# A minibinder's interface with GlcNAc-PI de-N-acetylase

The surface this binder covers on GlcNAc-PI de-N-acetylase from Chloroflexota is built largely of loops, where prolines and aromatic rings lie beside acidic side chains and exposed backbone.

Target sequence: MVILAHPDDESFPIGGTLAKVAAEDGEVMRVTATRGEAGIPGLSPDEAGRVRERELRAACDVLGVRQLCILGYRDGTLETVDTNTAADTLANLMRAFRPDVVITFSPDGISGHPDHVTVHRWAMTAFKRAWRAGWAERLYFIAPSEATAQGCGVPPSGEQVGGAVAYVDVGAHLVTKARAMQCHTSQNPPVQGDPAEAAAQLVCHEVFTRIWPADGPALEGDLFGDENADRRLRPEYTQEVLAACCT

Starting binder, 65 residues: LSDPYKLKSLEEAYKFLVLMVWIYLKDFRGMPFEEAAKRAAALVPGLTEEEVRKIMERVKKELLQ

Structure prediction before any mutation:
Amino acid sequence: MVILAHPDDESFPIGGTLAKVAAEDGEVMRVTATRGEAGIPGLSPDEAGRVRERELRAACDVLGVRQLCILGYRDGTLETVDTNTAADTLANLMRAFRPDVVITFSPDGISGHPDHVTVHRWAMTAFKRAWRAGWAERLYFIAPSEATAQGCGVPPSGEQVGGAVAYVDVGAHLVTKARAMQCHTSQNPPVQGDPAEAAAQLVCHEVFTRIWPADGPALEGDLFGDENADRRLRPEYTQEVLAACCT
Amino acid sequence: LSDPYKLKSLEEAYKFLVLMVWIYLKDFRGMPFEEAAKRAAALVPGLTEEEVRKIMERVKKELLQ
């Protein structure tokens, strides 16, 4: 389960990981807080939201993301939303979907965008509740670089304090990632032209911080852990999930 | 030049910084390129000022044409 704020948040930092999970017959639910309604200059919020929802659905289809849930909050307003209300919705999604892995923003929201920081808080509140109830097992933050994953931004001394790092090799999925990025046409992505040529401009690893479980290897090659590898193929979903979010 | 590993890391740093500068420019409409570049470069603190300058010249050409 991937919990982010706006259309394209999934494709640019972690599109390779989502494509890889889907190619390995894993189930992905993409949750977006908004339709990115403020993200197209010259369009009304409603027009921009419709365009970006179409782009997001196209990107999800390219990635093999089978479930898309749009929470319907407004772009740029997430700080004004009641945290308990949003966290309750996310916890109910975790109850229904039973994710092996939850992915969200780091505490700084990667770029510091207020909506990203807010979604991080919602997801953390929801995950703590869901984990206690047995509905979710593993939590990762998107770490845009190795330095960010280690929590200080400087890897030279080994004195950094941070969580365990997951380095996901996405080299086999860069064409798919590039295609998904290109679906966000209104955002003018920095990957243009033939997807195979665009893929050559992408980094072949995606980096995460393991937040939970706290114990385990300091360095991982995937997000599922060795003891949970066979759990990635869980076809059991409630009709409640399909009715509530995936339209 | 220096260590072959460092050259490989500089090219990966370039690819990463293209994406991160673009994210800052997109997330904060009207942000000047120099401010987005400064924020993105802070995510890769192993780089010298000269390395950052050279990389950001390439990034600027890529994003702003």

Every structure and binding outcome here is computed rather than measured. Each mutant is compared with the template, meaning the best design so far, and all changes are in the binder.

## The first helix and the loop after it

Binder Leu19 rests against target Phe12, and binder Arg29 hydrogen-bonds to the backbone of target Ala38. How would you describe the impact on binding of methionine in place of Leu19 with phenylalanine in place of Arg29?

Strongly negative, the prediction says. The mutant cannot be placed reliably on the target. Phenylalanine cannot make arginine's hydrogen bond, which may contribute.

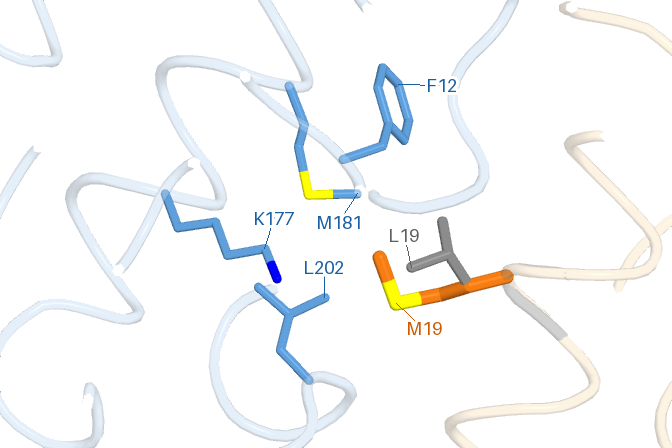
Methionine (orange) in place of Leu19 (gray), overlaid on the template's pose, with target Phe12, Met181 and Leu202 in blue. Each close-up shows one of several predicted models, with close polar atoms joined by dashes; only those that persist from model to model count as bonds in the text.

Binder Lys15 hydrogen-bonds to the backbone of target Ala200 and leans on target Gln201. With alanine in place of Lys15, and again phenylalanine in place of Arg29, would the complex be more or less stable?

Much less stable, as modelled, with no dependable pose. Both changes remove side chains that donate hydrogen bonds to the target's backbone, so either could be responsible.

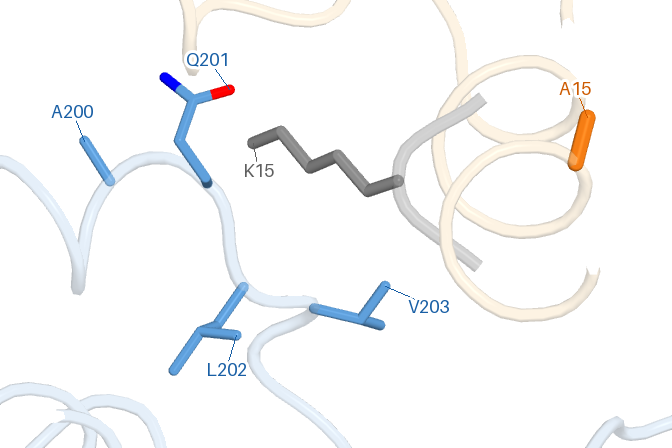
Alanine in place of Lys15, overlaid on the template's pose, with target Ala200 through Val203.

What would you expect methionine in place of Leu19, beside target Phe12, to do to binding strength on its own?

Probably nothing: the predicted ranking is about the same, and the template stays. Methionine only grazes target Phe12 and Pro13. This tolerance points to phenylalanine at binder position 29 as the likelier problem in the first mutant.

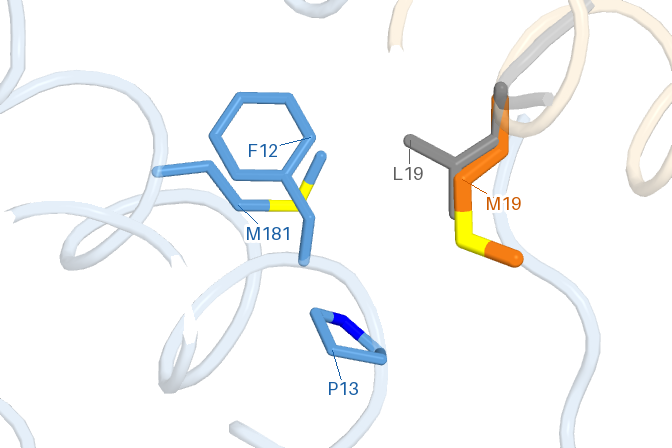
Methionine in place of Leu19, with target Phe12, Pro13 and Met181.

Binder Asp27 hydrogen-bonds to target Ser111 and lies against target His113. How does a mutant with arginine in place of Asp27 fare compared with the template?

It is predicted to fare worse, and its placement is uncertain. A long, positive side chain probably fits poorly where a short one accepts a hydrogen bond.

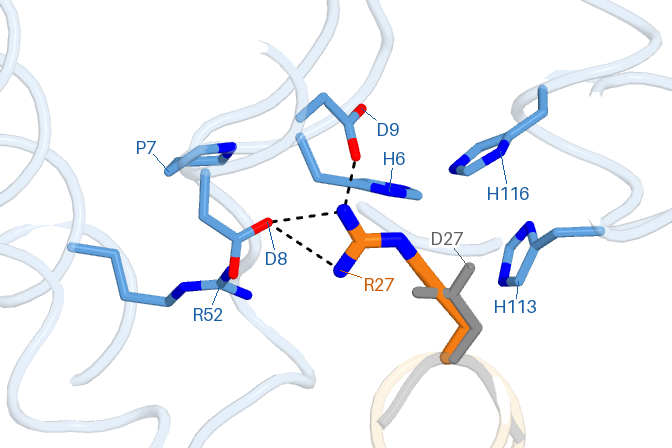
Arginine in place of Asp27, with target Asp8, Asp9, Arg52, His113 and His116.

## The edges of the interface

Binder Phe16, in the first helix, sits on target Pro144. The binder's loop residue Val44 has no lasting contact, and its third-helix Leu63 brushes target Pro190. What is the impact of isoleucine in place of both Phe16 and Val44, with tyrosine in place of Leu63?

Strongly negative, by prediction, and no trustworthy pose emerges. Losing an aromatic ring against proline may matter, but so may altered packing within the binder.

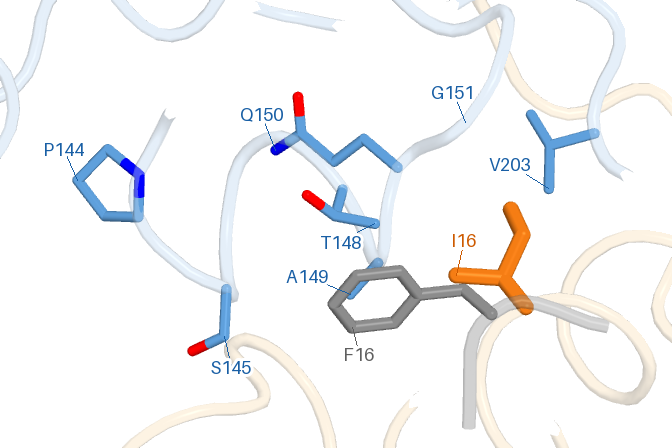
Isoleucine in place of Phe16, with target Pro144, Thr148 and Val203.

Binder Asp3, in the N-terminal loop, makes no consistent contact with the target. With asparagine in place of Asp3, would the complex be more or less stable?

Much more stable, as modelled, and this mutant becomes the template. Asn3 itself only skims target Tyr167, but the binder shifts. Its Pro4 now meets target Pro144 and makes a backbone hydrogen bond to target Tyr167, while its Tyr5 reaches target Ala143. Removing a negative charge may let the loop settle, though the asparagine's own contact does not explain the gain.

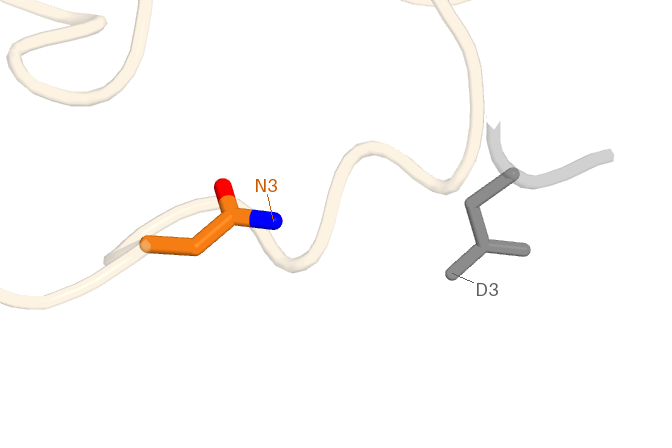
Asparagine in place of Asp3, with the old binder overlaid on the new pose and no target residue near enough to draw.

Binder Arg29 now rests on target Pro41, and binder Arg39, in the second helix, just reaches target Ser111. What would you expect from methionine in place of Arg29 with histidine in place of Arg39?

Much weaker predicted binding, with no settled pose. Both changes remove positive charge, which may help near the target's acidic residues, but their effects cannot be separated.

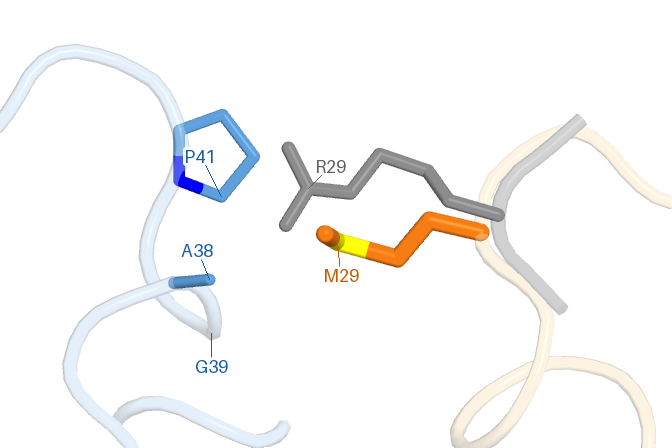
Methionine in place of Arg29, with target Ala38, Gly39 and Pro41.

## The middle and end of the first helix

Binder Val18 contacts target Pro190, and binder Leu19 contacts target Phe12. How does a mutant with lysine in place of Val18 and methionine in place of Leu19 fare?

It fares better in the prediction, and both changes enter the template. Lys18 keeps the proline contact and adds hydrogen bonds to the target's Pro190 backbone and Gln201. Met19 lies against target Phe12 and Met181, and binder Lys15 gains target Leu202. Lysine plausibly suits this spot because its carbon chain packs while its amine bonds, although it is not tested alone.

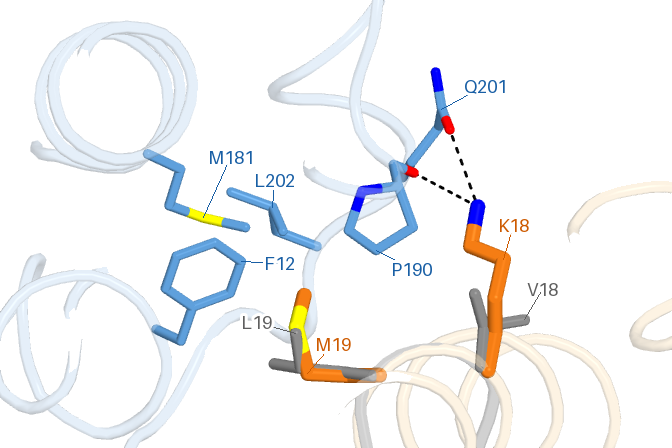
Lysine in place of Val18 and methionine in place of Leu19, with target Phe12, Met181, Pro190 and Gln201.

Binder Met20 has no regular partner on the target, whereas binder Phe28 covers target Ser111, Gly112 and His113. How would you describe the impact of arginine in place of Met20 with glycine in place of Phe28?

Negative, as computed. Arg20 brushes target Ile110, Ala143 and Pro144, and Gly28 holds no contact. Binder Asp27 settles against target Ser111, but binder Trp22 loses its hydrogen bonds to the backbone of target Gln187 and Asn188. The light new contacts probably cannot repay these losses.

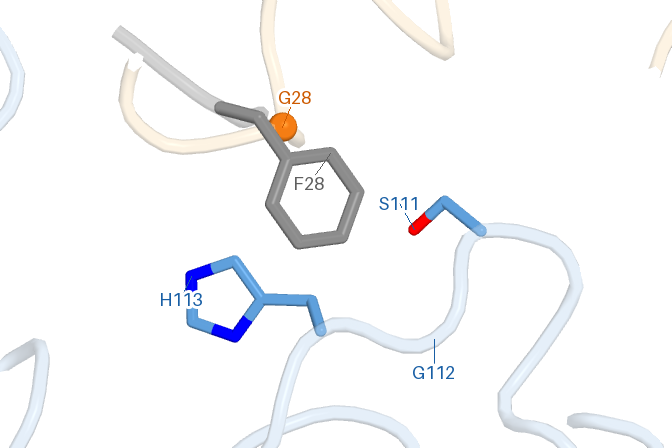
Glycine in place of Phe28, with target Ser111, Gly112 and His113.

Binder Lys15 engages target Ala200, Gln201 and Leu202, while binder Asp27 engages target Ser111 and His113. With histidine in place of Lys15 and isoleucine in place of Asp27, would the complex be more or less stable?

Far less stable, by prediction, and without a reliable pose. Histidine lacks lysine's reach and isoleucine's side chain cannot hydrogen-bond, so two polar anchors may go at once.

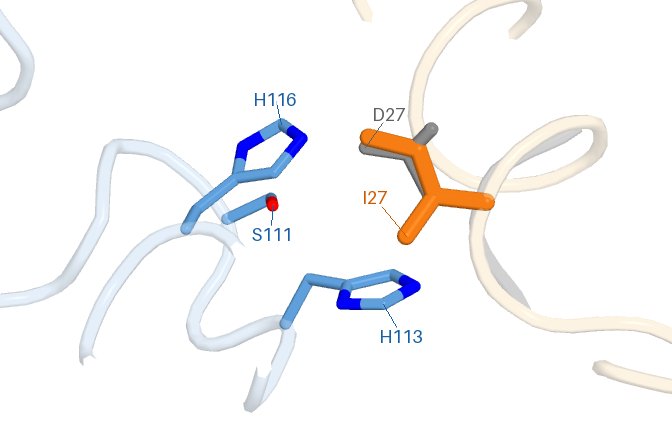
Isoleucine in place of Asp27, with target Ser111, His113 and His116.

What would you expect glycine in place of Phe28 to do alone, given that the ring covers target Ser111 through His113?

Weaken binding, the prediction suggests. Gly28 again holds nothing, and despite some new contacts elsewhere, binder Trp22 loses its hydrogen bond to target Gln187. This change alone is enough for a setback, probably through lost packing and a looser loop.

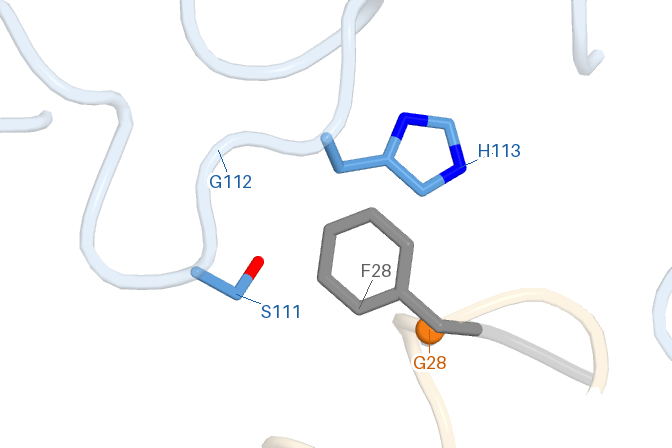
Glycine in place of Phe28, beside target Ser111 through His113.

## The N-terminal loop and the helix face

Binder Pro4 engages target Pro144 and Tyr167. Binder Trp22 spans target Phe12 and Gln187 through Pro190, hydrogen-bonding to that stretch's backbone. How does a mutant with valine in place of both Pro4 and Trp22 fare?

Far worse, as modelled. The pose moves, Val4 merely grazes target Glu146 and Leu219, and binder Tyr5 loses its hold on target Ala143, Pro144 and His205. Val22 retains only target Phe12 and Pro190. Valine lacks both proline's rigidity and tryptophan's broad, hydrogen-bonding ring, and either loss could matter.

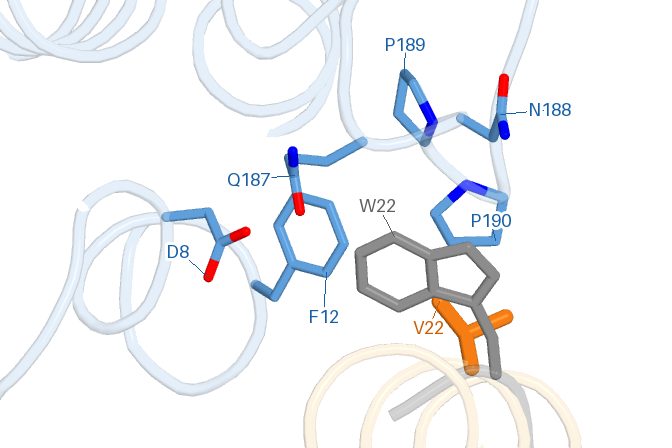
Valine in place of Trp22, with target Phe12 and Gln187 through Pro190.

The binder's Pro4, Leu7 and Arg29 rest on the target's Pro144, Val203 and Pro41, respectively. What is the impact of leucine in place of Pro4, asparagine in place of Leu7 and lysine in place of Arg29?

Strongly negative, in the prediction. The binder shifts, its Leu4 and Asn7 make no lasting contact, and its Lys29 only skims target Gly39. Binder Tyr5 again loses contacts. Both mutants lacking Pro4 dislodge this loop, suggesting that proline shapes it, though neither isolates that change.

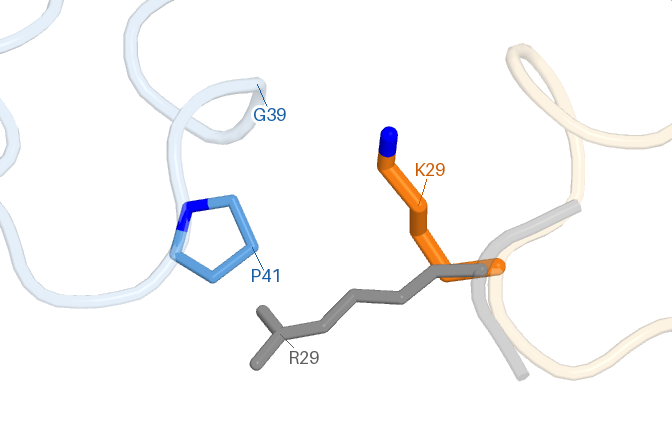
Lysine in place of Arg29, with target Gly39 and Pro41.

Binder Phe16 now just brushes target Val203. Binder Lys26 forms a salt bridge with target Asp8, leans on target Gln187 and sits near the like charge of target Arg52. With leucine in place of Phe16 and phenylalanine in place of Lys26, would the complex be more or less stable?

Much less stable, as computed, with no convincing pose. The lost salt bridge is a plausible cause, but the change at position 16 may share the blame.

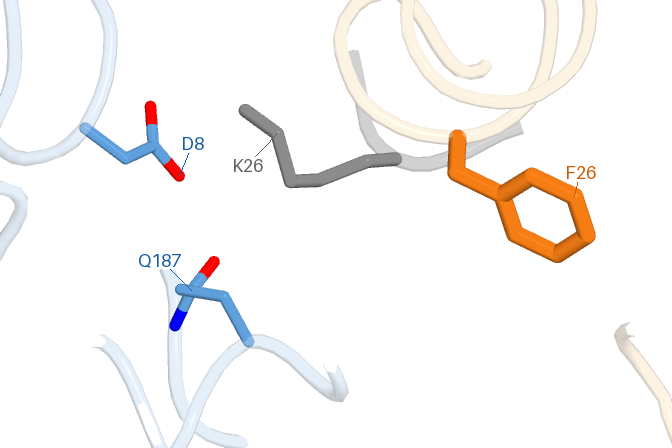
Phenylalanine in place of Lys26, with target Asp8 and Gln187.

Binder Tyr5 lies on target Ala143, Pro144 and Val207, its backbone hydrogen-bonded to target His205. Binder Lys6 touches target Tyr167 and pairs with target Glu220, and binder Phe28 covers target Ser111 through His113. What would you expect from tryptophan in place of Tyr5, glycine in place of Lys6 and methionine in place of Phe28?

Stronger predicted binding, so all three enter the template. Trp5 keeps tyrosine's partners, Gly6 gives up the salt bridge, and Met28 rests on target His113 alone. Elsewhere, the binder's Glu12, Met19 and Ile23 gain the target's Val203, Val191 and Phe12, respectively, while some contacts lapse, including binder Lys18's hydrogen bond to target Pro190. A larger ring beside a flexible glycine may seat better, but no single change can take the credit.

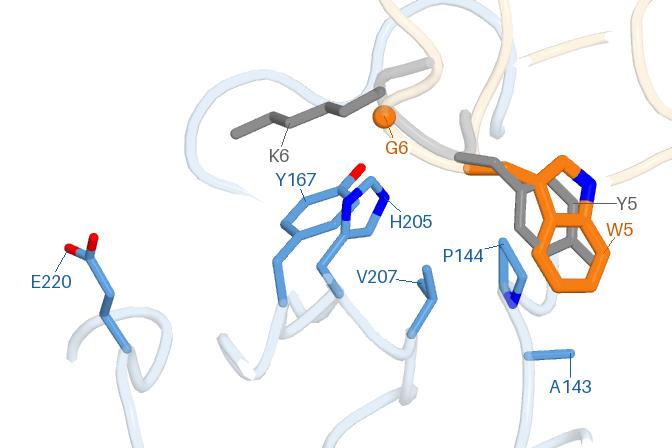
Tryptophan in place of Tyr5 and glycine in place of Lys6, with target Ala143, Pro144, Tyr167, His205, Val207 and Glu220.

Binder Trp5 covers target Ala143, Pro144 and Val207. How does a mutant with methionine in place of Trp5 fare?

It is predicted to fare worse. Met5 keeps the backbone hydrogen bond to target His205 but loses target Ala143, and binder Pro4 slips off target Pro144. This patch seems to prefer a broad ring to a slender chain.

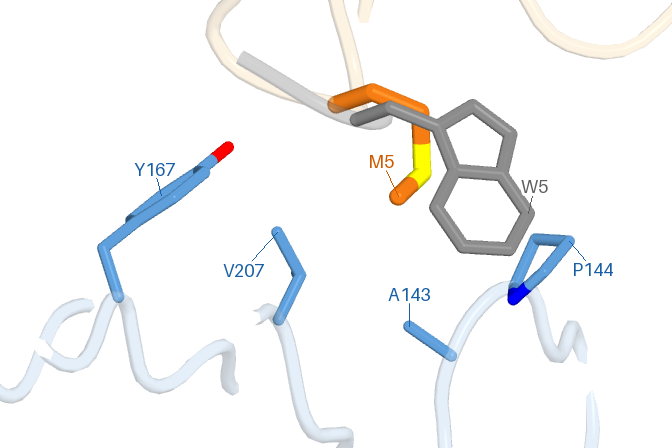
Methionine in place of Trp5, with target Ala143, Pro144, Tyr167 and Val207.

## The whole interface

The best design carries Asn3, Trp5, Gly6, Lys18, Met19 and Met28. It ranks far above the start, and its interface is predicted with confidence.

Its sequence: LSNPWGLKSLEEAYKFLKMMVWIYLKDMRGMPFEEAAKRAAALVPGLTEEEVRKIMERVKKELLQ

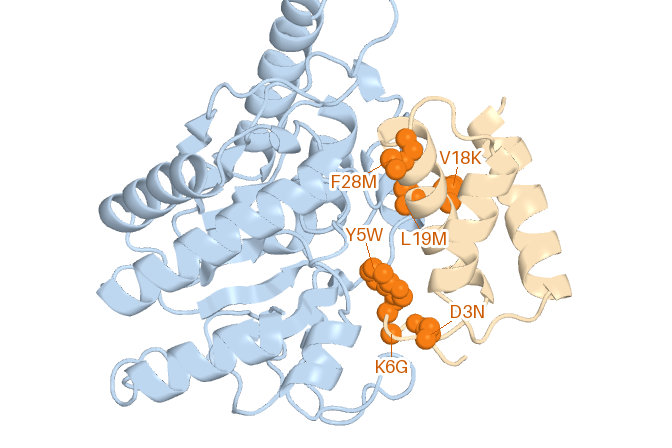
The final complex, with the target pale blue, the binder pale orange and side chains that differ from the start as orange spheres.

In the binder's N-terminal loop, the predictions favor neutral asparagine over aspartate at position 3, and a large aromatic ring at 5 for target Ala143, Pro144 and Val207. Less directly, they support proline at 4 and leucine at 7.

Along the first helix, they favor lysines at 15 and 18 for hydrogen bonds around target Ala200 and Gln201, and leucine or methionine at 19 for target Phe12. Tryptophan at 22 covers the target's Gln187 through Pro190, lysine at 26 pairs with target Asp8, and aspartate at 27 bonds to target Ser111. Beyond the helix, they favor a sizeable hydrophobic side chain at 28 for target His113, and arginine at 29 for the backbone of target Ala38.

The clearest things to avoid, each predicted to hurt on its own, are methionine at 5, arginine at 27 and glycine at 28. Replacing the binder's Pro4, Lys15, Phe16, Trp22, Lys26 or Arg29 also looks risky, though that evidence comes only from mutants with several changes.